# Editing a minibinder against a bacterial nitroreductase domain-containing protein

Target sequence: MEQVIQRRGSTRKFARSPITLAQLSTMLDRATRGVPADFLDPPGAQLNDLYLIIHAVEGLSPGAYVYDRSRGVLECLKQGNFRADAGYLGLEQELPADAAVNVFFLADLRPILQRFGNRGYRAVQLESGILGGKLYLAAYALGLGATGLTFFDDEVTRFFSPHAEGQSAIFLVALGHSTKHQPR

Starting binder: NEDIEDMVNFFYFMLSKLDDKEDRKILYEAYFEILRELIAIVDDEEDKEELEEVLEEIVREFEEESQ

Folding the sequences together gives this model.
């Protein structure tokens, strides 16, 4: 079954204190800088879209956003307090509800598979692995925490629709300030 | 360190989804760079040693796979 592998029982916790817009922008920019070109045609193609639930970022209203990777900007899809929604989407976990930001990786698999066949799906997975690793690196460099989480696939797409319509949820990374009193 | 453990688990999770040798090589090499950058910025000596051990193990695994 292609359901996302679930990692439950994480001892990591987030403080709900906000991060800055500069921190978020840095993490997104550094994570999305070029994927190695030799597995894509054309090189540098962007397969995963980044959708965000923003809870606590200084300078941004809480809400659902999409990151325009070509322009390096966030577009607000809807405003609101979505901490409870984030918890539900992350299989009823506290981590995505308590984070400052949730970054969902989505891909429109139909045109990708049409162009690249089975290699297209592997390329989506490969890109998401590199993006995720770069998010971990950028968060660490800024003194922030990052953790990968499981989620309800179809519910994620629905939450970000209509903008995300037809896309498949690939991965979720929660970002924020880690608490010093770990675990629990 | 939970941050290191989470990143390593994520790496192996993503690696397990790839069956093509060239795709796996690309992921390995991307993570060699990620880990080297982390090692260069980490302040805590125990975390640095842990990252160096992780990098050494991942390099060893890649070399074995390439034979």
């Amino acid at each position: 079954m292609e359901q996302v592998i679930q990692r439950r029982g994480s001892t990591r916790k987030f403080a709900r204190s906000p991060i800055t817009l500069a921190q978020l922008s840095t993490m997104l920019d550094r994570a999305t800088r070029g994927v190695p070109a030799d597995f894509l045609d054309p090189p540098g193609a962007q397969l995963n879209d980044l959708y965000l639930i923003i809870h606590a970022v200084e300078g941004l209203s809480p809400g659902a956003y999409v990151y325009d990777r070509s322009r390096g900007v966030l577009e607000c899809l809807k405003q609101g307090n979505f901490r409870a929604d984030a918890g539900y989407l992350g299989l009823e976990q506290e981590l995505p509800a308590d984070a400052a930001v949730n970054v969902f990786f989505l891909a429109d698999l139909r045109p990708i598979l049409q162009r690249f066949g089975n290699r297209g799906y592997r390329a989506v997975q490969l890109e998401s692995g590199i993006l995720g690793g770069k998010l971990y690196l950028a968060a660490y460099a800024l003194g922030l925490g990052a953790t990968g989480l499981t989620f309800f696939d179809d519910e994620v797409t629905r939450f970000f629709s209509p903008h995300a319509e037809g896309q498949s949820a690939i991965f979720l990374v929660a970002l924020g300030h880690s608490t010093k009193h770990q675990p629990r | 360190n939970e941050d290191i453990e989470d990143m390593v688990n994520f790496f192996y999770f993503m690696l397990s989804k790839l069956d093509d040798k060239e795709d796996r090589k690309i992921l390995y090499e991307a993570y060699f760079e990620i880990l080297r950058e982390l090692i260069a910025i980490v302040d805590d000596e125990e975390d640095k040693e842990e990252l160096e051990e992780v990098l050494e193990e991942i390099v060893r695994e890649f070399e074995e796979e390439s034979q």

All structures here are modelled, and every binding outcome is a prediction drawn from them rather than a measurement.

## D to E at position 3, K to N at position 17

Q: In the binder's first helix, D3 forms a salt bridge with target R12, and K17 rests against target Q125. Do these edits reduce the binder's predicted hold?

A: No, it is about the same, and the starting design remains the running best. E3 keeps the bridge and adds one to target K180, while N17 only grazes Q125. The gain and loss may cancel.

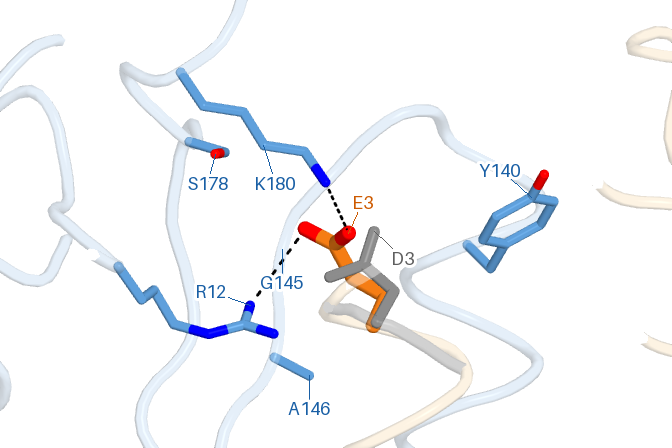
D to E at position 3 near target R12 and K180, with the old side chain gray, the new one orange and target residues blue. Throughout, dashed lines are the polar contacts of just the one model drawn; the text goes by what most predictions agree on, which may be fewer bonds.

## M to K at position 7, L to I at position 18

Q: Binder M7 lies against target Y136, and L18, in the loop after the first helix, brushes target R122 and L126. Are these edits likely to harm binding?

A: Yes, predicted binding is far worse, so both are dropped. K7 meets Y136 and Y140, and I18 meets L126. Placing a charge among aromatic rings may be costly, though neither edit is tested alone.

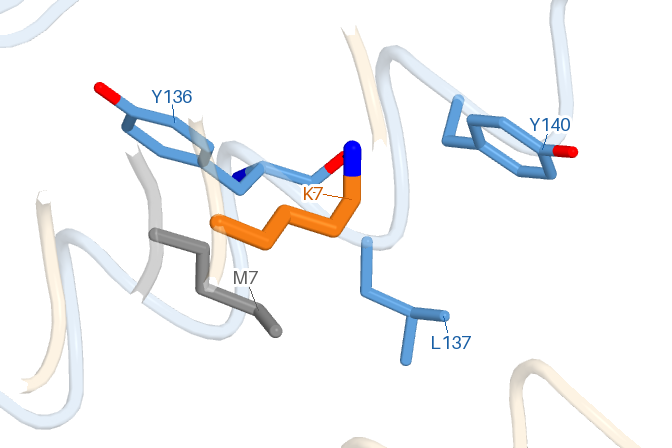
M to K at position 7, beside target Y136, L137 and Y140.

## E to N at position 2, E to I at position 37

Q: Binder E2 hydrogen-bonds to target T11, and E37, in the second helix, touches target L137. Do these edits weaken the modelled interaction?

A: No, it is essentially unaffected, and neither is kept. N2 loses the hydrogen bond and I37 still touches L137, suggesting that neither acid is essential.

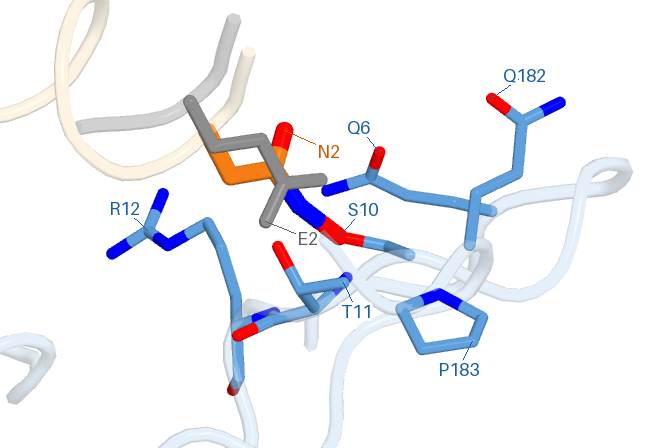
E to N at position 2, near target S10, T11 and R12.

## M to W at position 7, N to Y at position 9

Q: Binder M7 contacts target Y136, while nearby N9 has no lasting partner. Do these edits loosen the predicted hold?

A: Yes, it is reduced, and both are discarded. W7 spans target Y136 and L137, and Y9 reaches target I5. The added contacts do not explain the decline.

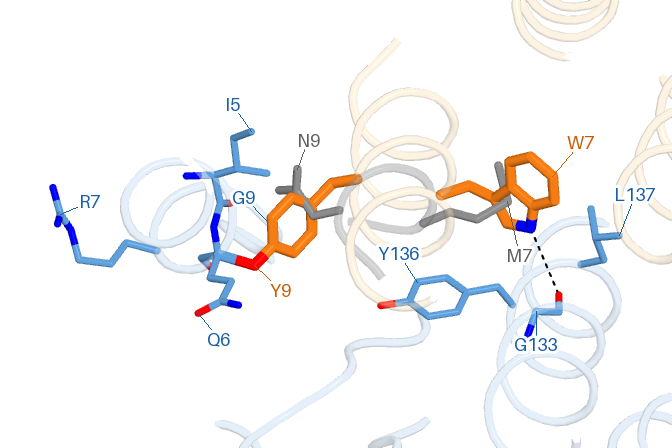
M to W at position 7 and N to Y at position 9, near target I5, Y136 and L137.

## L to A at position 18, I to L at position 26

Q: Binder L18 skims target R122 and L126, and I26, in the second helix, sits against target F39 and L126. Is this variant likely to harm binding?

A: No, it is likely neutral and is not kept. A18 loses touch with the target, L26 retains both hydrophobic partners, and binder D20 gains a salt bridge to R122, which may offset any loss.

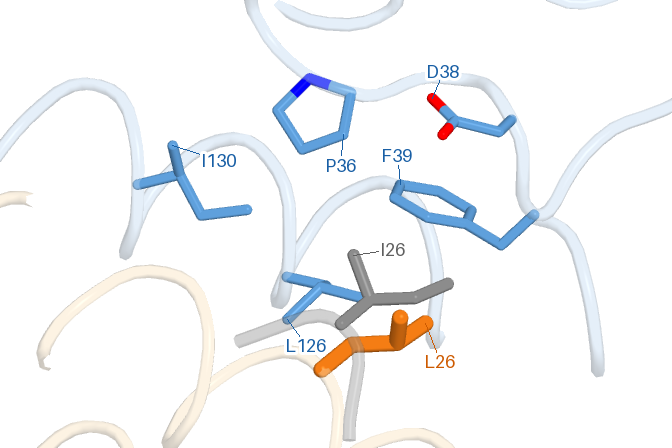
I to L at position 26, beside target F39 and L126.

## D to F at position 3

Q: Binder D3 pairs with target R12. Does this edit weaken the predicted interaction?

A: No, it tightens, and this variant becomes the running best. F3 settles against target Y136 and Y140, while binder D6 trades its R12 salt bridge for a hydrogen bond to Y136. Covering these aromatic rings probably outweighs the lost charge pairs.

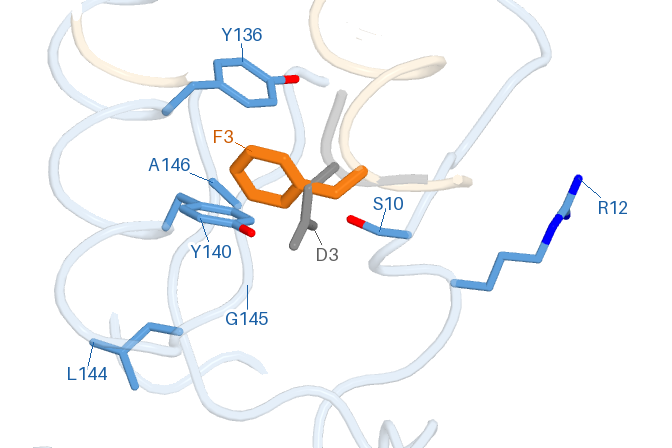
D to F at position 3, near target R12, Y136 and Y140.

## D to S at position 6

Q: Binder D6 touches target G9 and Y136 and hydrogen-bonds to Y136 and T147. Does this edit reduce the predicted hold?

A: No, it is about level, and D6 stays. S6 keeps only the contact and hydrogen bond with Y136, so a small polar side chain seems sufficient.

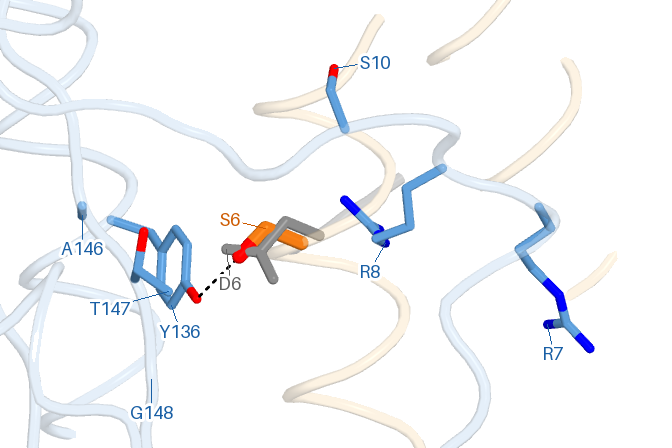
D to S at position 6, near target Y136 and T147.

## F to Y at position 13, V to T at position 42

Q: Binder F13, in the first helix, contacts target I5 and F171. V42, just past the second helix, contacts target Y140. Are these edits likely to harm binding?

A: No, they are likely beneficial, and both enter the running best. Y13 keeps F171 but leaves I5, and binder I34 loses target K134. T42 adds a hydrogen bond to Y140 while keeping valine's shape, a plausible but untested source of the gain.

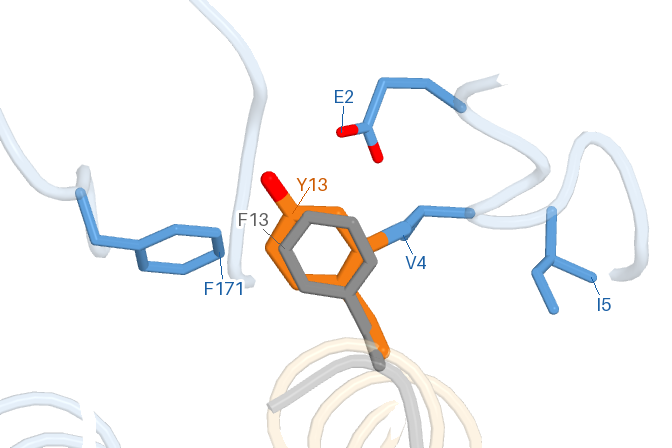
F to Y at position 13, near target I5 and F171.

## D to E at position 20

Q: Binder D20, in the loop between the first two helices, only grazes target R122. Does this edit weaken the modelled interaction?

A: No, it changes little, and D20 stays. The longer E20 rests against R122 without forming a salt bridge, which may be why it adds little.

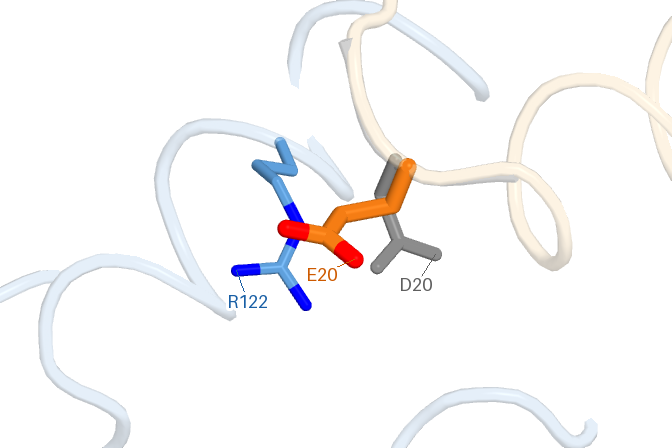
D to E at position 20, beside target R122.

## F to Y at position 3, L to F at position 18

Q: Binder F3 lies against target Y136, Y140 and G145, and L18 against target L126. Do these edits reduce the predicted hold?

A: Yes, it loosens, and neither is kept. Y3 adds contact with R12 and hydrogen bonds to the backbone of Y136 and Y140, while F18 spreads to R122 and Q125. However, binder D6 loses target T147 and binder Y13 loses target F171, so the larger side chains may displace the first helix.

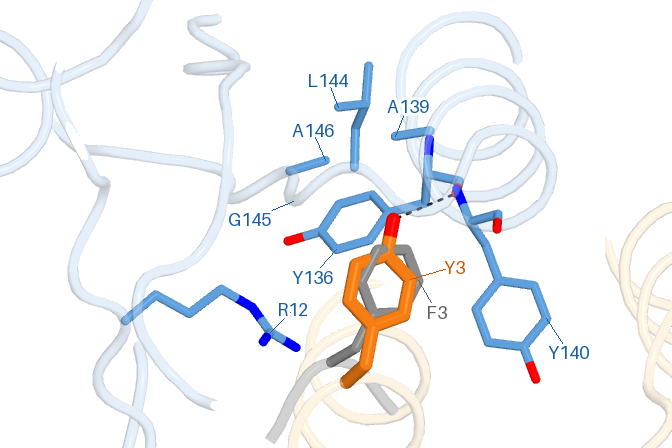
F to Y at position 3, near target R12, Y136, Y140 and G145.

## M to I at position 7, K to S at position 17

Q: Binder M7 touches target Y136, and K17 brushes target Q125. Is this variant likely to harm binding?

A: Yes, it is likely harmful and is dropped. I7 still meets Y136, but S17 has no stable contact. Despite new salt bridges elsewhere, binder D6 loses Y136 and F3 loses target G145. Branched isoleucine may seat the helix less well.

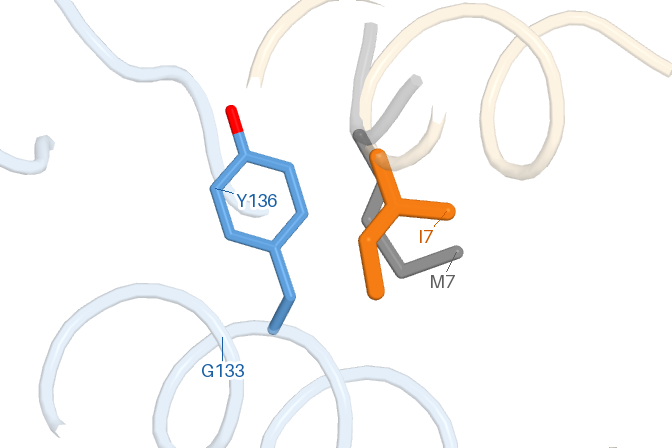
M to I at position 7, near target G133 and Y136.

## M to F at position 7, M to S at position 14

Q: In the binder's first helix, M7 meets target Y136, and M14 meets target S128, G129 and F171. Do these edits weaken the predicted interaction?

A: No, it strengthens, and both join the running best. F7 contacts Y136, and S14 retains only F171. Binder F10 gains target V173, and I34 regains target K134. Ring-to-ring contact at 7 or extra room at 14 could each improve the fit.

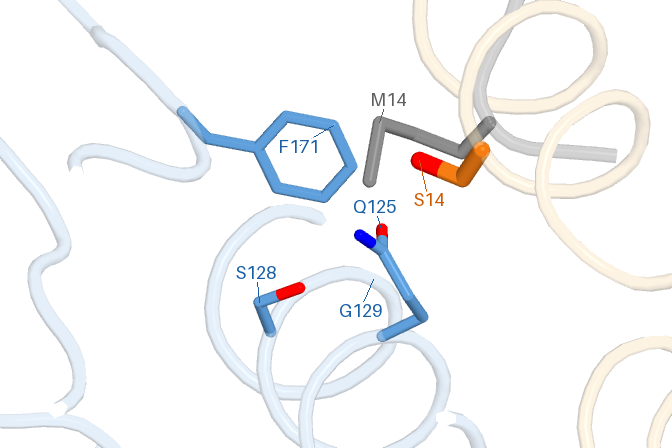
M to S at position 14, near target S128, G129 and F171.

## F to Y at position 7, I to V at position 34

Q: Binder F7 rests on target Y136, and I34, in the second helix, on target G133, K134 and L137. Do these edits reduce the predicted hold?

A: Yes, sharply, and both are discarded. Y7 still meets Y136, while V34 loses K134. That contact also vanished in an earlier improved variant, so its loss is an incomplete explanation. A poorly accommodated hydroxyl at 7 or a gap at 34 may contribute.

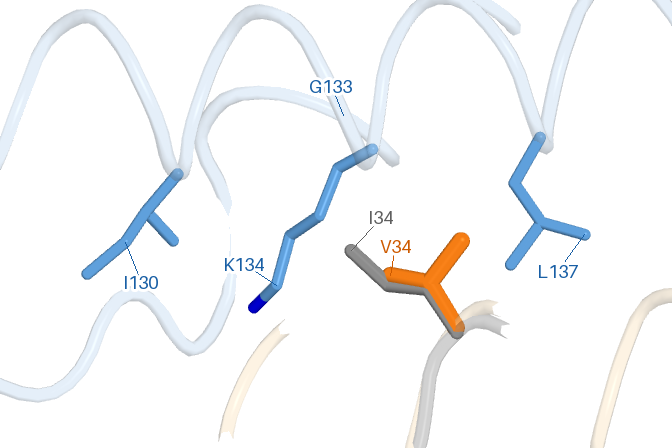
I to V at position 34, beside target G133, K134 and L137.

## K to R at position 17, L to Q at position 51

Q: Binder K17 touches target Q125, and L51, in the third helix, skims target Y140. Are these edits likely to harm binding?

A: No, they are likely neutral and are not kept. R17 reaches target F171 and hydrogen-bonds to Q125 and the I170 backbone, while Q51 hydrogen-bonds to Y140. These bonds may merely replace bonds to water.

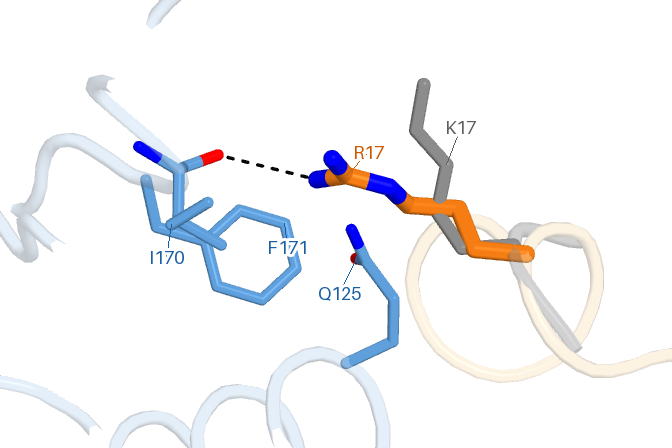
K to R at position 17, near target Q125, I170 and F171.

## E to R at position 5

Q: Binder E5, in the first helix, lightly touches target R8. Does reversing its charge weaken the modelled interaction?

A: No, it is essentially unaffected, and E5 stays. R5 makes no lasting target contact, suggesting that this position contributes little.

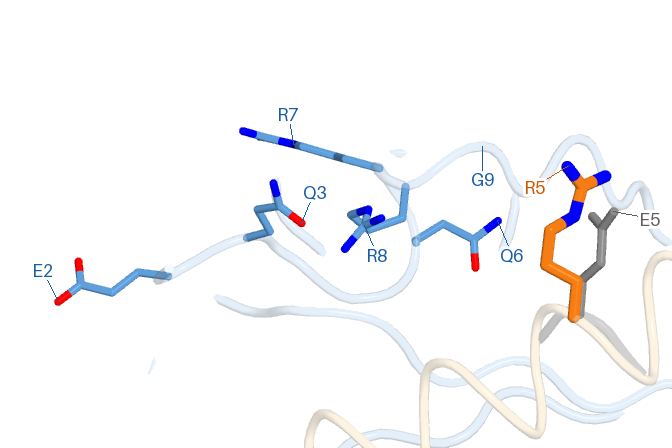
E to R at position 5, near target R7 and R8.

## Y to F at position 13, E to T at position 50

Q: Binder Y13 contacts target F171, while E50, in the third helix, has no regular target partner. Do these edits reduce the predicted hold?

A: No, it is about the same, and neither is kept. F13 still meets F171, and T50 stays out of contact. The hydroxyl at 13 seems dispensable, hinting that T42 drove the earlier gain.

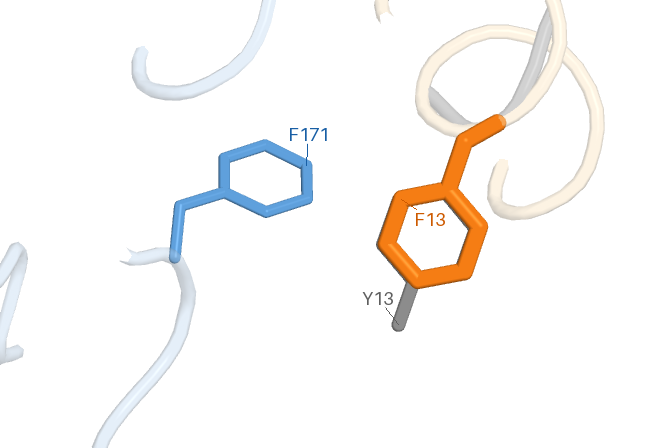
Y to F at position 13, beside target F171.

## What this target wants from a binder

The overall best design is: NEFIEDFVNFFYYSLSKLDDKEDRKILYEAYFEILRELIAITDDEEDKEELEEVLEEIVREFEEESQ

It carries F3, F7, Y13, S14 and T42. Its modelled interface is confident, and its predicted binding is far better than the starting design's.

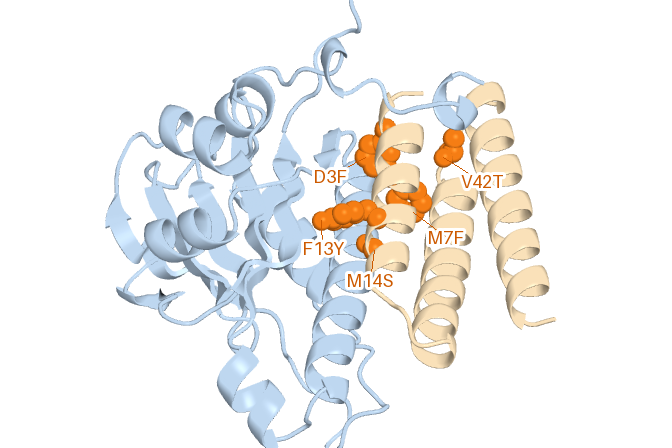
The final complex, with the target pale blue, the binder pale orange and side chains changed from the start as orange spheres.

The predictions favor an aromatic face on the binder's first helix: F3 against target Y136 and Y140, F7 against Y136, F10 between Y136 and F171, and F or Y at 13 against F171. Only F3 shows its benefit as a single edit. F7 is favored together with a small serine at 14.

In the second helix, binder I26, L27, A30, I34 and L38 provide nonpolar cover for target L126, I130, L137 and Y140. Binder Y31 hydrogen-bonds to the target backbone at G129 and G133, and D23 pairs with target R122. Most of these positions are untested. Small polar side chains suit binder positions 6 and 42, where they hydrogen-bond to target Y136 and Y140.

The predictions argue against K, W, I or Y at binder position 7, V at 34, and Y3 combined with F18, although all these results come from paired edits. Extra polar contacts at the rim bring little predicted gain on their own.